The target is craniofacial development protein 2-like, from Homalodisca vitripennis.

Target sequence: MMKRRRINIMGISETKWKGSGSREVGQGYWIWWSGGENGRRNGVAVVMDKKMTSRVMEMDVVSERIIKATVRVEGKIMDIIQVYAPQTGCTDDEKREFEEDLERHVKEERTIIIGDFNTQVSKFR

Starting minibinder: NEDEFEIEVDDEEEVVEGDGEEPVRITIITIPGGKIKIRKYKFKSNNLESILALFPKVIKEEDQ

Every structure and binding outcome here comes from prediction, and none has been measured.

## Positions 39, 58 and 62

What does Arg39→Val + Val58→Ala + Glu62→Pro do to the binder? Predicted affinity decreases sharply, and the mutant cannot be placed on the target with confidence. The old contacts don't explain this: Arg39 and Val58 have no steady partners, and Glu62 only grazes target Arg6. The binder's own fold may suffer, perhaps from proline in its helix.

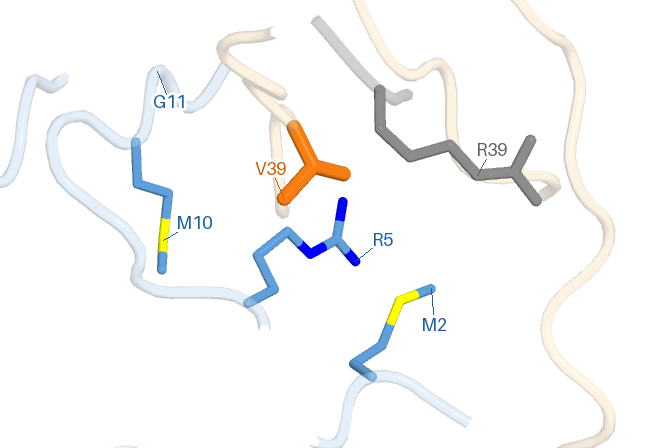
Arg39→Val overlaid on the parent's pose, with the old side chain gray, the new one orange, and target Met2, Arg5, Met10 and Gly11 blue. Only one of the repeated predictions is pictured each time, with dashes for its possible hydrogen bonds; the description keeps to bonds found in a majority of the models.

## Exchanging hydrophobic side chains

How does Phe5→Leu + Ile29→Val + Leu52→Phe fare? It underperforms the parent, our best design so far, in silico. Loop residue Phe5 lies against target Val73, Lys76, Met78 and Arg110, whereas leucine just brushes Lys76. On the binder's third strand, Val29 keeps target Ile114 but loses packing with Ile9 and Ile80, plus a backbone hydrogen bond to Asn8. In the helix, Phe52 trades target Val47 for Tyr29. Thinner hydrophobic packing is a likely cause.

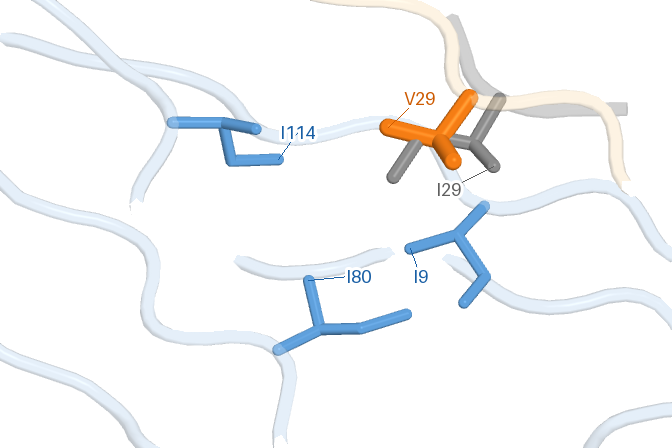
Ile29→Val beside target Ile9, Ile80 and Ile114.

## Positions 27 and 53

Does Thr27→Ser + Ala53→Glu matter? Predicted affinity is essentially unchanged. Serine preserves the third strand's backbone hydrogen bond to target Gly11 and its contact with Ile114, adding a hydrogen bond to Gly115's backbone. Threonine's methyl group seems dispensable, and helix position 53 has no steady partner either way.

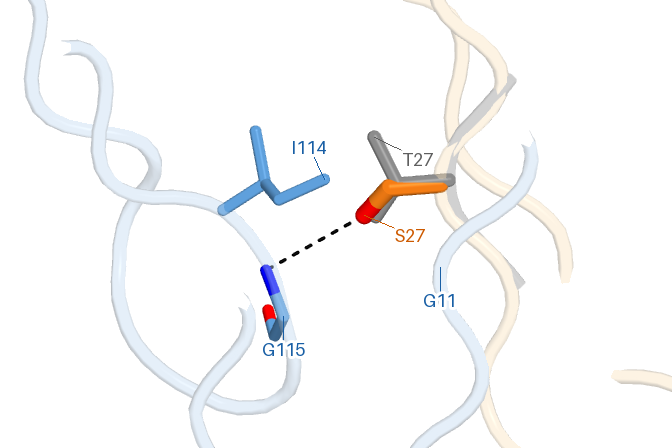
Thr27→Ser with target Gly11, Ile114 and Gly115.

## Reversing charges

What comes of Arg25→Glu + Leu52→Val + Lys60→Glu? Predicted affinity decreases. Position 25, on the third strand, keeps its backbone bond to target Ser13, but its salt bridge with Asp116 becomes a meeting of negative charges. The shorter Val52 retains target Val25 and loses Val47. Either change could hurt, while position 60 stays off the interface.

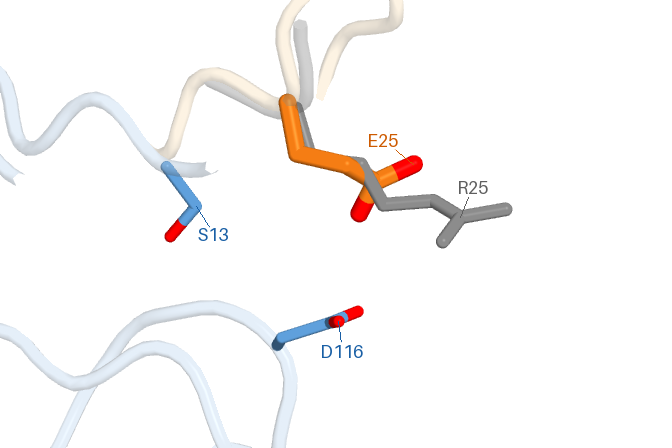
Arg25→Glu near target Ser13 and Asp116.

## Both ends and a loop

What about Asn1→Met + Gly33→Asn + Glu62→Ser? The mutant performs on a par with the parent in silico. Position 1 has no steady contact, Asn33 skims target Glu74, and Ser62 gives up a faint touch on Arg6. Such peripheral contacts appear to count for little.

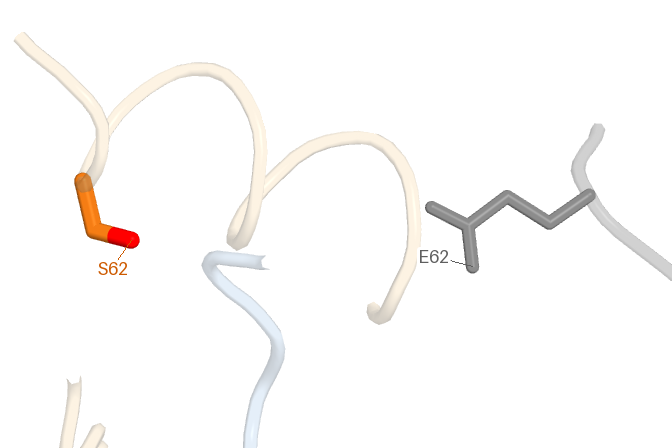
Glu62→Ser, with the old binder overlaid on the new pose and no target residue close enough to draw.

## An acid and an aromatic

How does the binder respond to Pro32→Asp + Ile59→Trp? Predicted affinity increases, and this mutant becomes the parent. Ile59, in the helix, only grazes target Ile7, but tryptophan spreads across Asn8, Ile9, Met10, Tyr29, Val47, Met48 and Asp49. At the end of the third strand, Asp32 comes within faint reach of target Arg4, Arg5 and Arg6, which Pro32 did not engage. Broader burial and complementary charge could both help. The gain comes even though binder Arg25 loses its salt bridge.

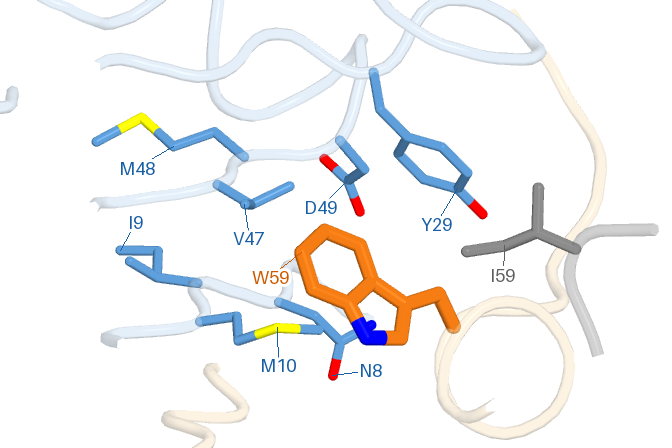
Ile59→Trp, with the old binder overlaid on the new pose, among target Asn8, Ile9, Met10, Tyr29, Val47, Met48 and Asp49.

## Strand, loop and helix

Where does Ile29→Thr + Asn46→Val + Pro56→Thr lead? Predicted affinity decreases steeply, and the pose shifts. The smaller, polar Thr29 keeps its backbone bond to target Ile9 but leaves the nonpolar Ile80 and Ile114. Loop residue Asn46 had hydrogen bonded to target Trp17 and the backbone of Thr15, and valine does neither. Thr56's light contact with target Gln27 and Tyr29 probably offers little compensation.

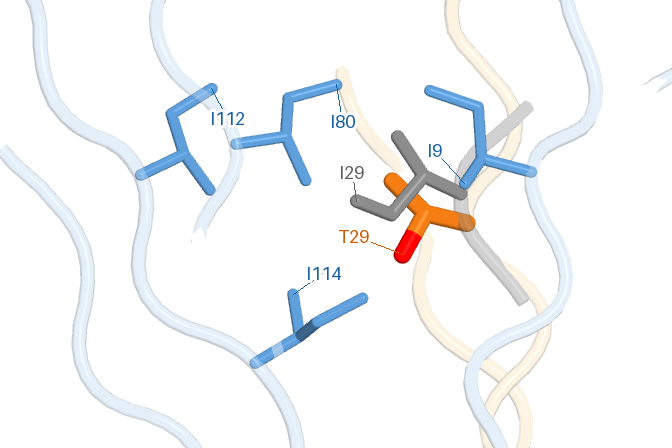
Ile29→Thr beside target Ile9, Ile80, Ile112 and Ile114.

## Amides and acids

What follows from Asp11→Asn + Asn46→Glu? The mutant underperforms by a wide margin in silico. Both loop positions lose their hydrogen bonds: Asp11's to target Thr119, and Asn46's to Thr15 and Trp17. Since neither valine nor glutamate holds these contacts at 46, asparagine's short amide may fit especially well, though it is never replaced alone.

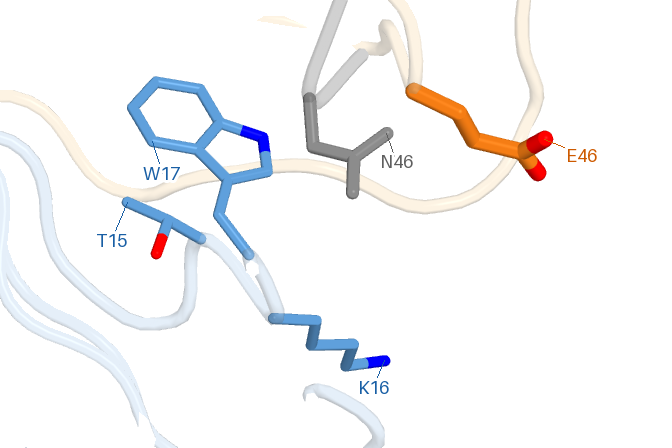
Asn46→Glu near target Thr15, Lys16 and Trp17.

## Positions 3, 9 and 61

How does Asp3→Leu + Val9→Tyr + Glu61→Ala compare? Predicted affinity decreases. Loop position 3 moves from target Lys76 to Arg110, and Ala61, in the helix, loses glutamate's contact with Arg6. On the first strand, Tyr9 abandons target Thr119, and nearby Asp11's hydrogen bonds to that residue vanish too. The ring may be too bulky for valine's place.

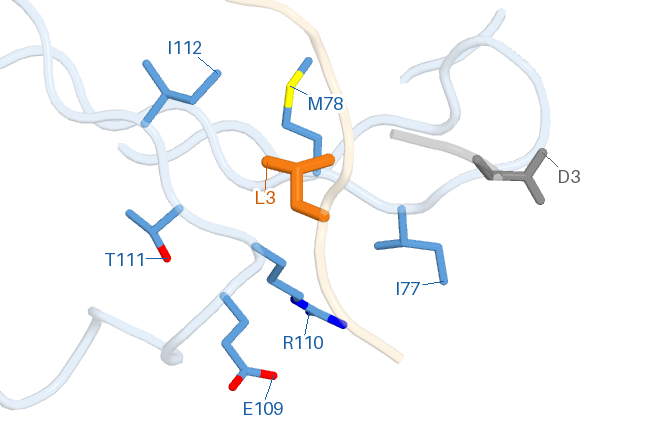
Asp3→Leu, with the old binder overlaid on the new pose, near target Met78, Glu109, Arg110 and Ile112.

## Positions 25, 51 and 62

What is the effect of Arg25→Lys + Ile51→Thr + Glu62→Arg? A large decrease in predicted affinity follows. Helix residue Ile51 nestles among target Met10, Ile12 and Trp17, while threonine scarcely reaches Trp17. Arg62 also brings positive charge near target Arg5. Lys25 forms a salt bridge with target Asp116, but apparently cannot offset these changes.

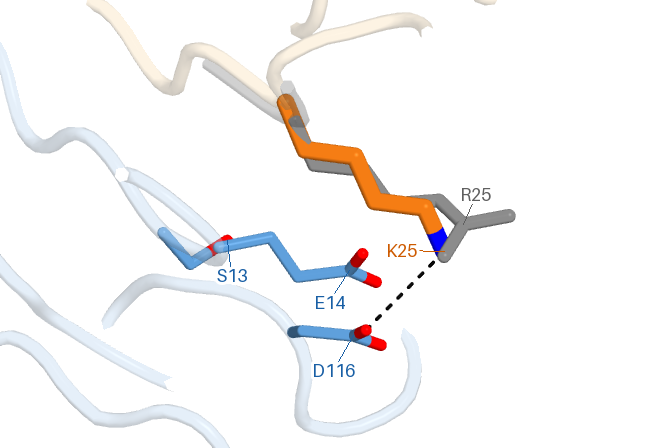
Arg25→Lys with target Ser13, Glu14 and Asp116.

## Moving a charge along the strand

How does Arg25→Leu + Ile31→Arg turn out? It underperforms in silico. Leu25 keeps the backbone bond to target Ser13 and rests against Gly115 and Asp116. Arg31 gains a salt bridge with target Glu74, but sits near Arg55 and loses isoleucine's backbone bond to Ile7 and packing with Val73. This suggests that a salt bridge is a poor substitute for strand pairing and nonpolar contact.

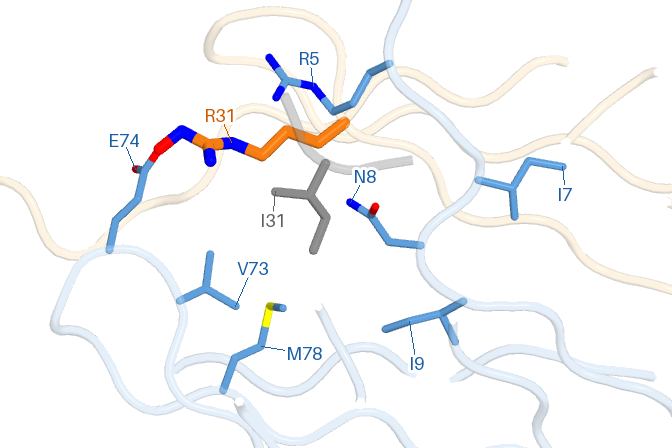
Ile31→Arg near target Ile7, Val73, Glu74 and Met78.

## Adding and removing a hydroxyl

What happens with Phe5→Tyr + Thr30→Val? Predicted affinity decreases. Phe5 lies among target Val73, Glu74, Lys76, Met78 and Phe124, but tyrosine makes only glancing contact, perhaps because its hydroxyl fits poorly. On the third strand, Val30 still meets target Arg6 but lacks the hydroxyl for threonine's hydrogen bond to Asn8.

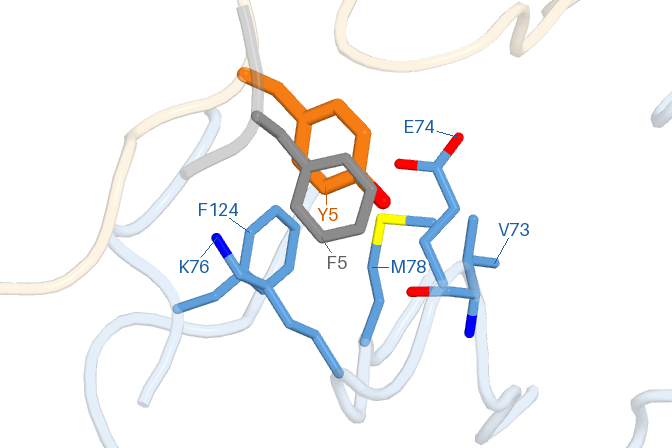
Phe5→Tyr with target Val73, Glu74, Lys76, Met78 and Phe124.

## Positions 33 and 48

Does Gly33→Glu + Leu48→Pro change the picture? The mutant underperforms in silico. Loop residue Glu33 gains a salt bridge with target Arg4 and a backbone bond to Glu74. In the helix, however, Pro48 keeps only target Trp17, where leucine also reached target Ile31. That loss, along with binder Val9 and Asp11 releasing Thr119, may outweigh the gains.

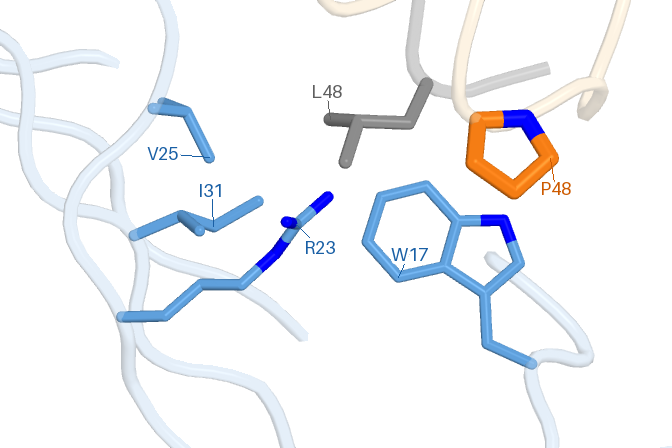
Leu48→Pro near target Trp17, Arg23, Val25 and Ile31.

## Positions 4, 31 and 32

What does Glu4→Lys + Ile31→Asn + Asp32→Arg bring? Predicted affinity decreases greatly. Asn31, like arginine before it, loses the backbone bond to target Ile7 and the packing with Val73. Arg32 faces target Lys3, Arg4 and Arg5, where repulsion is plausible. Lys4 gives up only faint contacts, but its neighbor Phe5 comes away from target Val73, Glu74 and Lys76.

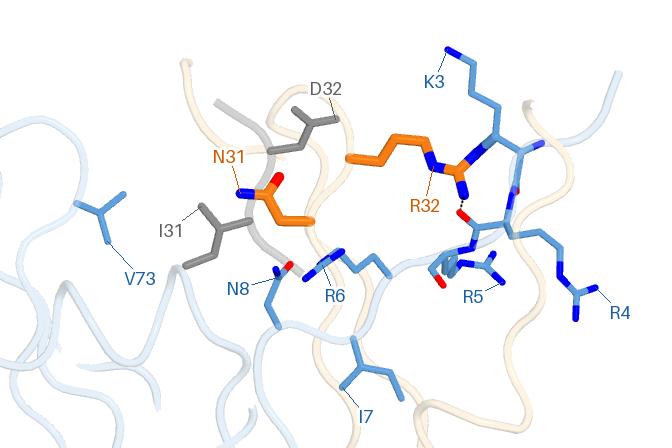
Ile31→Asn and Asp32→Arg beside target Lys3, Arg4, Arg5, Arg6, Ile7 and Val73.

## Positions 16, 56 and 59

How does Val16→Ile + Pro56→Lys + Trp59→Ile perform? It outperforms the parent in silico and takes its place. Lys56 lies against target Tyr29, where proline had no steady contact, and removing proline may also steady the helix. Ile59 retains only Asn8 and Tyr29 from tryptophan's footprint, yet binder Ile29, Ile31 and Phe55 gain packing with target Ile9, Ile7 and Asn8, respectively. Position 16 stays off the interface. Tryptophan is evidently not essential, though no single mutation can take the credit.

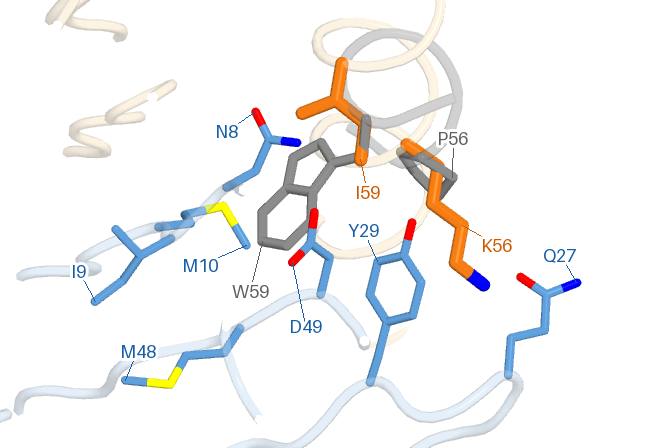
Trp59→Ile and Pro56→Lys with target Asn8, Met10, Gln27 and Tyr29.

## Positions 24 and 26

What results from Val24→Ala + Ile26→Glu? Predicted affinity decreases. On the third strand, Val24 sits against target Ile12, which alanine hardly reaches. Glu26 keeps isoleucine's contact with target Met10 and adds Ile12, but placing a charge against these nonpolar residues probably carries a cost.

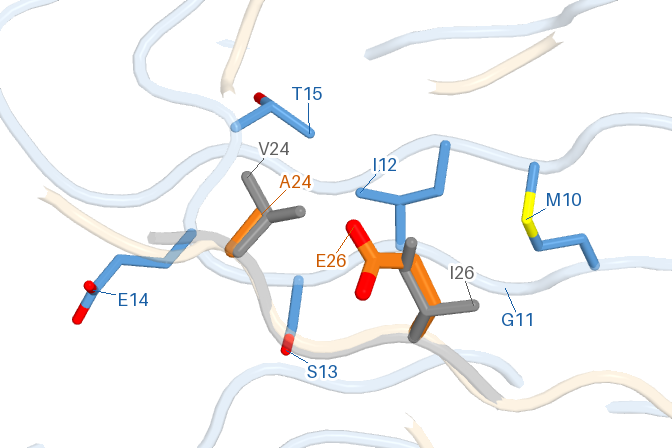
Ile26→Glu and Val24→Ala along target Met10, Gly11, Ile12 and Ser13.

## What the target wants

The best design carries Val16→Ile + Pro32→Asp + Pro56→Lys, with isoleucine restored at 59. It far outperforms the starting binder in silico, with a confidently predicted interface.

Final sequence: NEDEFEIEVDDEEEVIEGDGEEPVRITIITIDGGKIKIRKYKFKSNNLESILALFKKVIKEEDQ

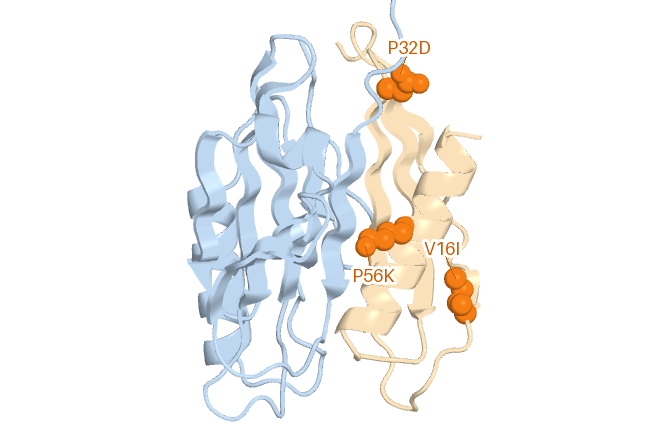
The final complex, with the target pale blue, the binder pale orange, and side chains that differ from the start as orange spheres.

Because mutations came in groups, individual preferences are inferences. The predictions favor a binder strand whose residues 25, 27, 29 and 31 pair with the backbone of target Ser13, Gly11, Ile9 and Ile7. That strand suits hydrophobic side chains at 24, 26, 28, 29 and 31, threonine or serine at 27, and threonine at 30. An acid fits at 32, where aspartate now forms a salt bridge with target Arg6.

In the helix, they favor nonpolar Leu48, Ile51, Leu52 and Phe55 over the target surface around Met10, Ile12, Trp17, Val25 and Val47, with Lys56 and Ile59 against Tyr29. In the binder's loops, they favor Phe5 for packing and Asn46 for hydrogen bonding.

The predictions argue against shrinking the buried hydrophobic residues or making them polar, putting proline in the helix, facing the target's basic N-terminus with positive charge, and giving up packing to gain a salt bridge.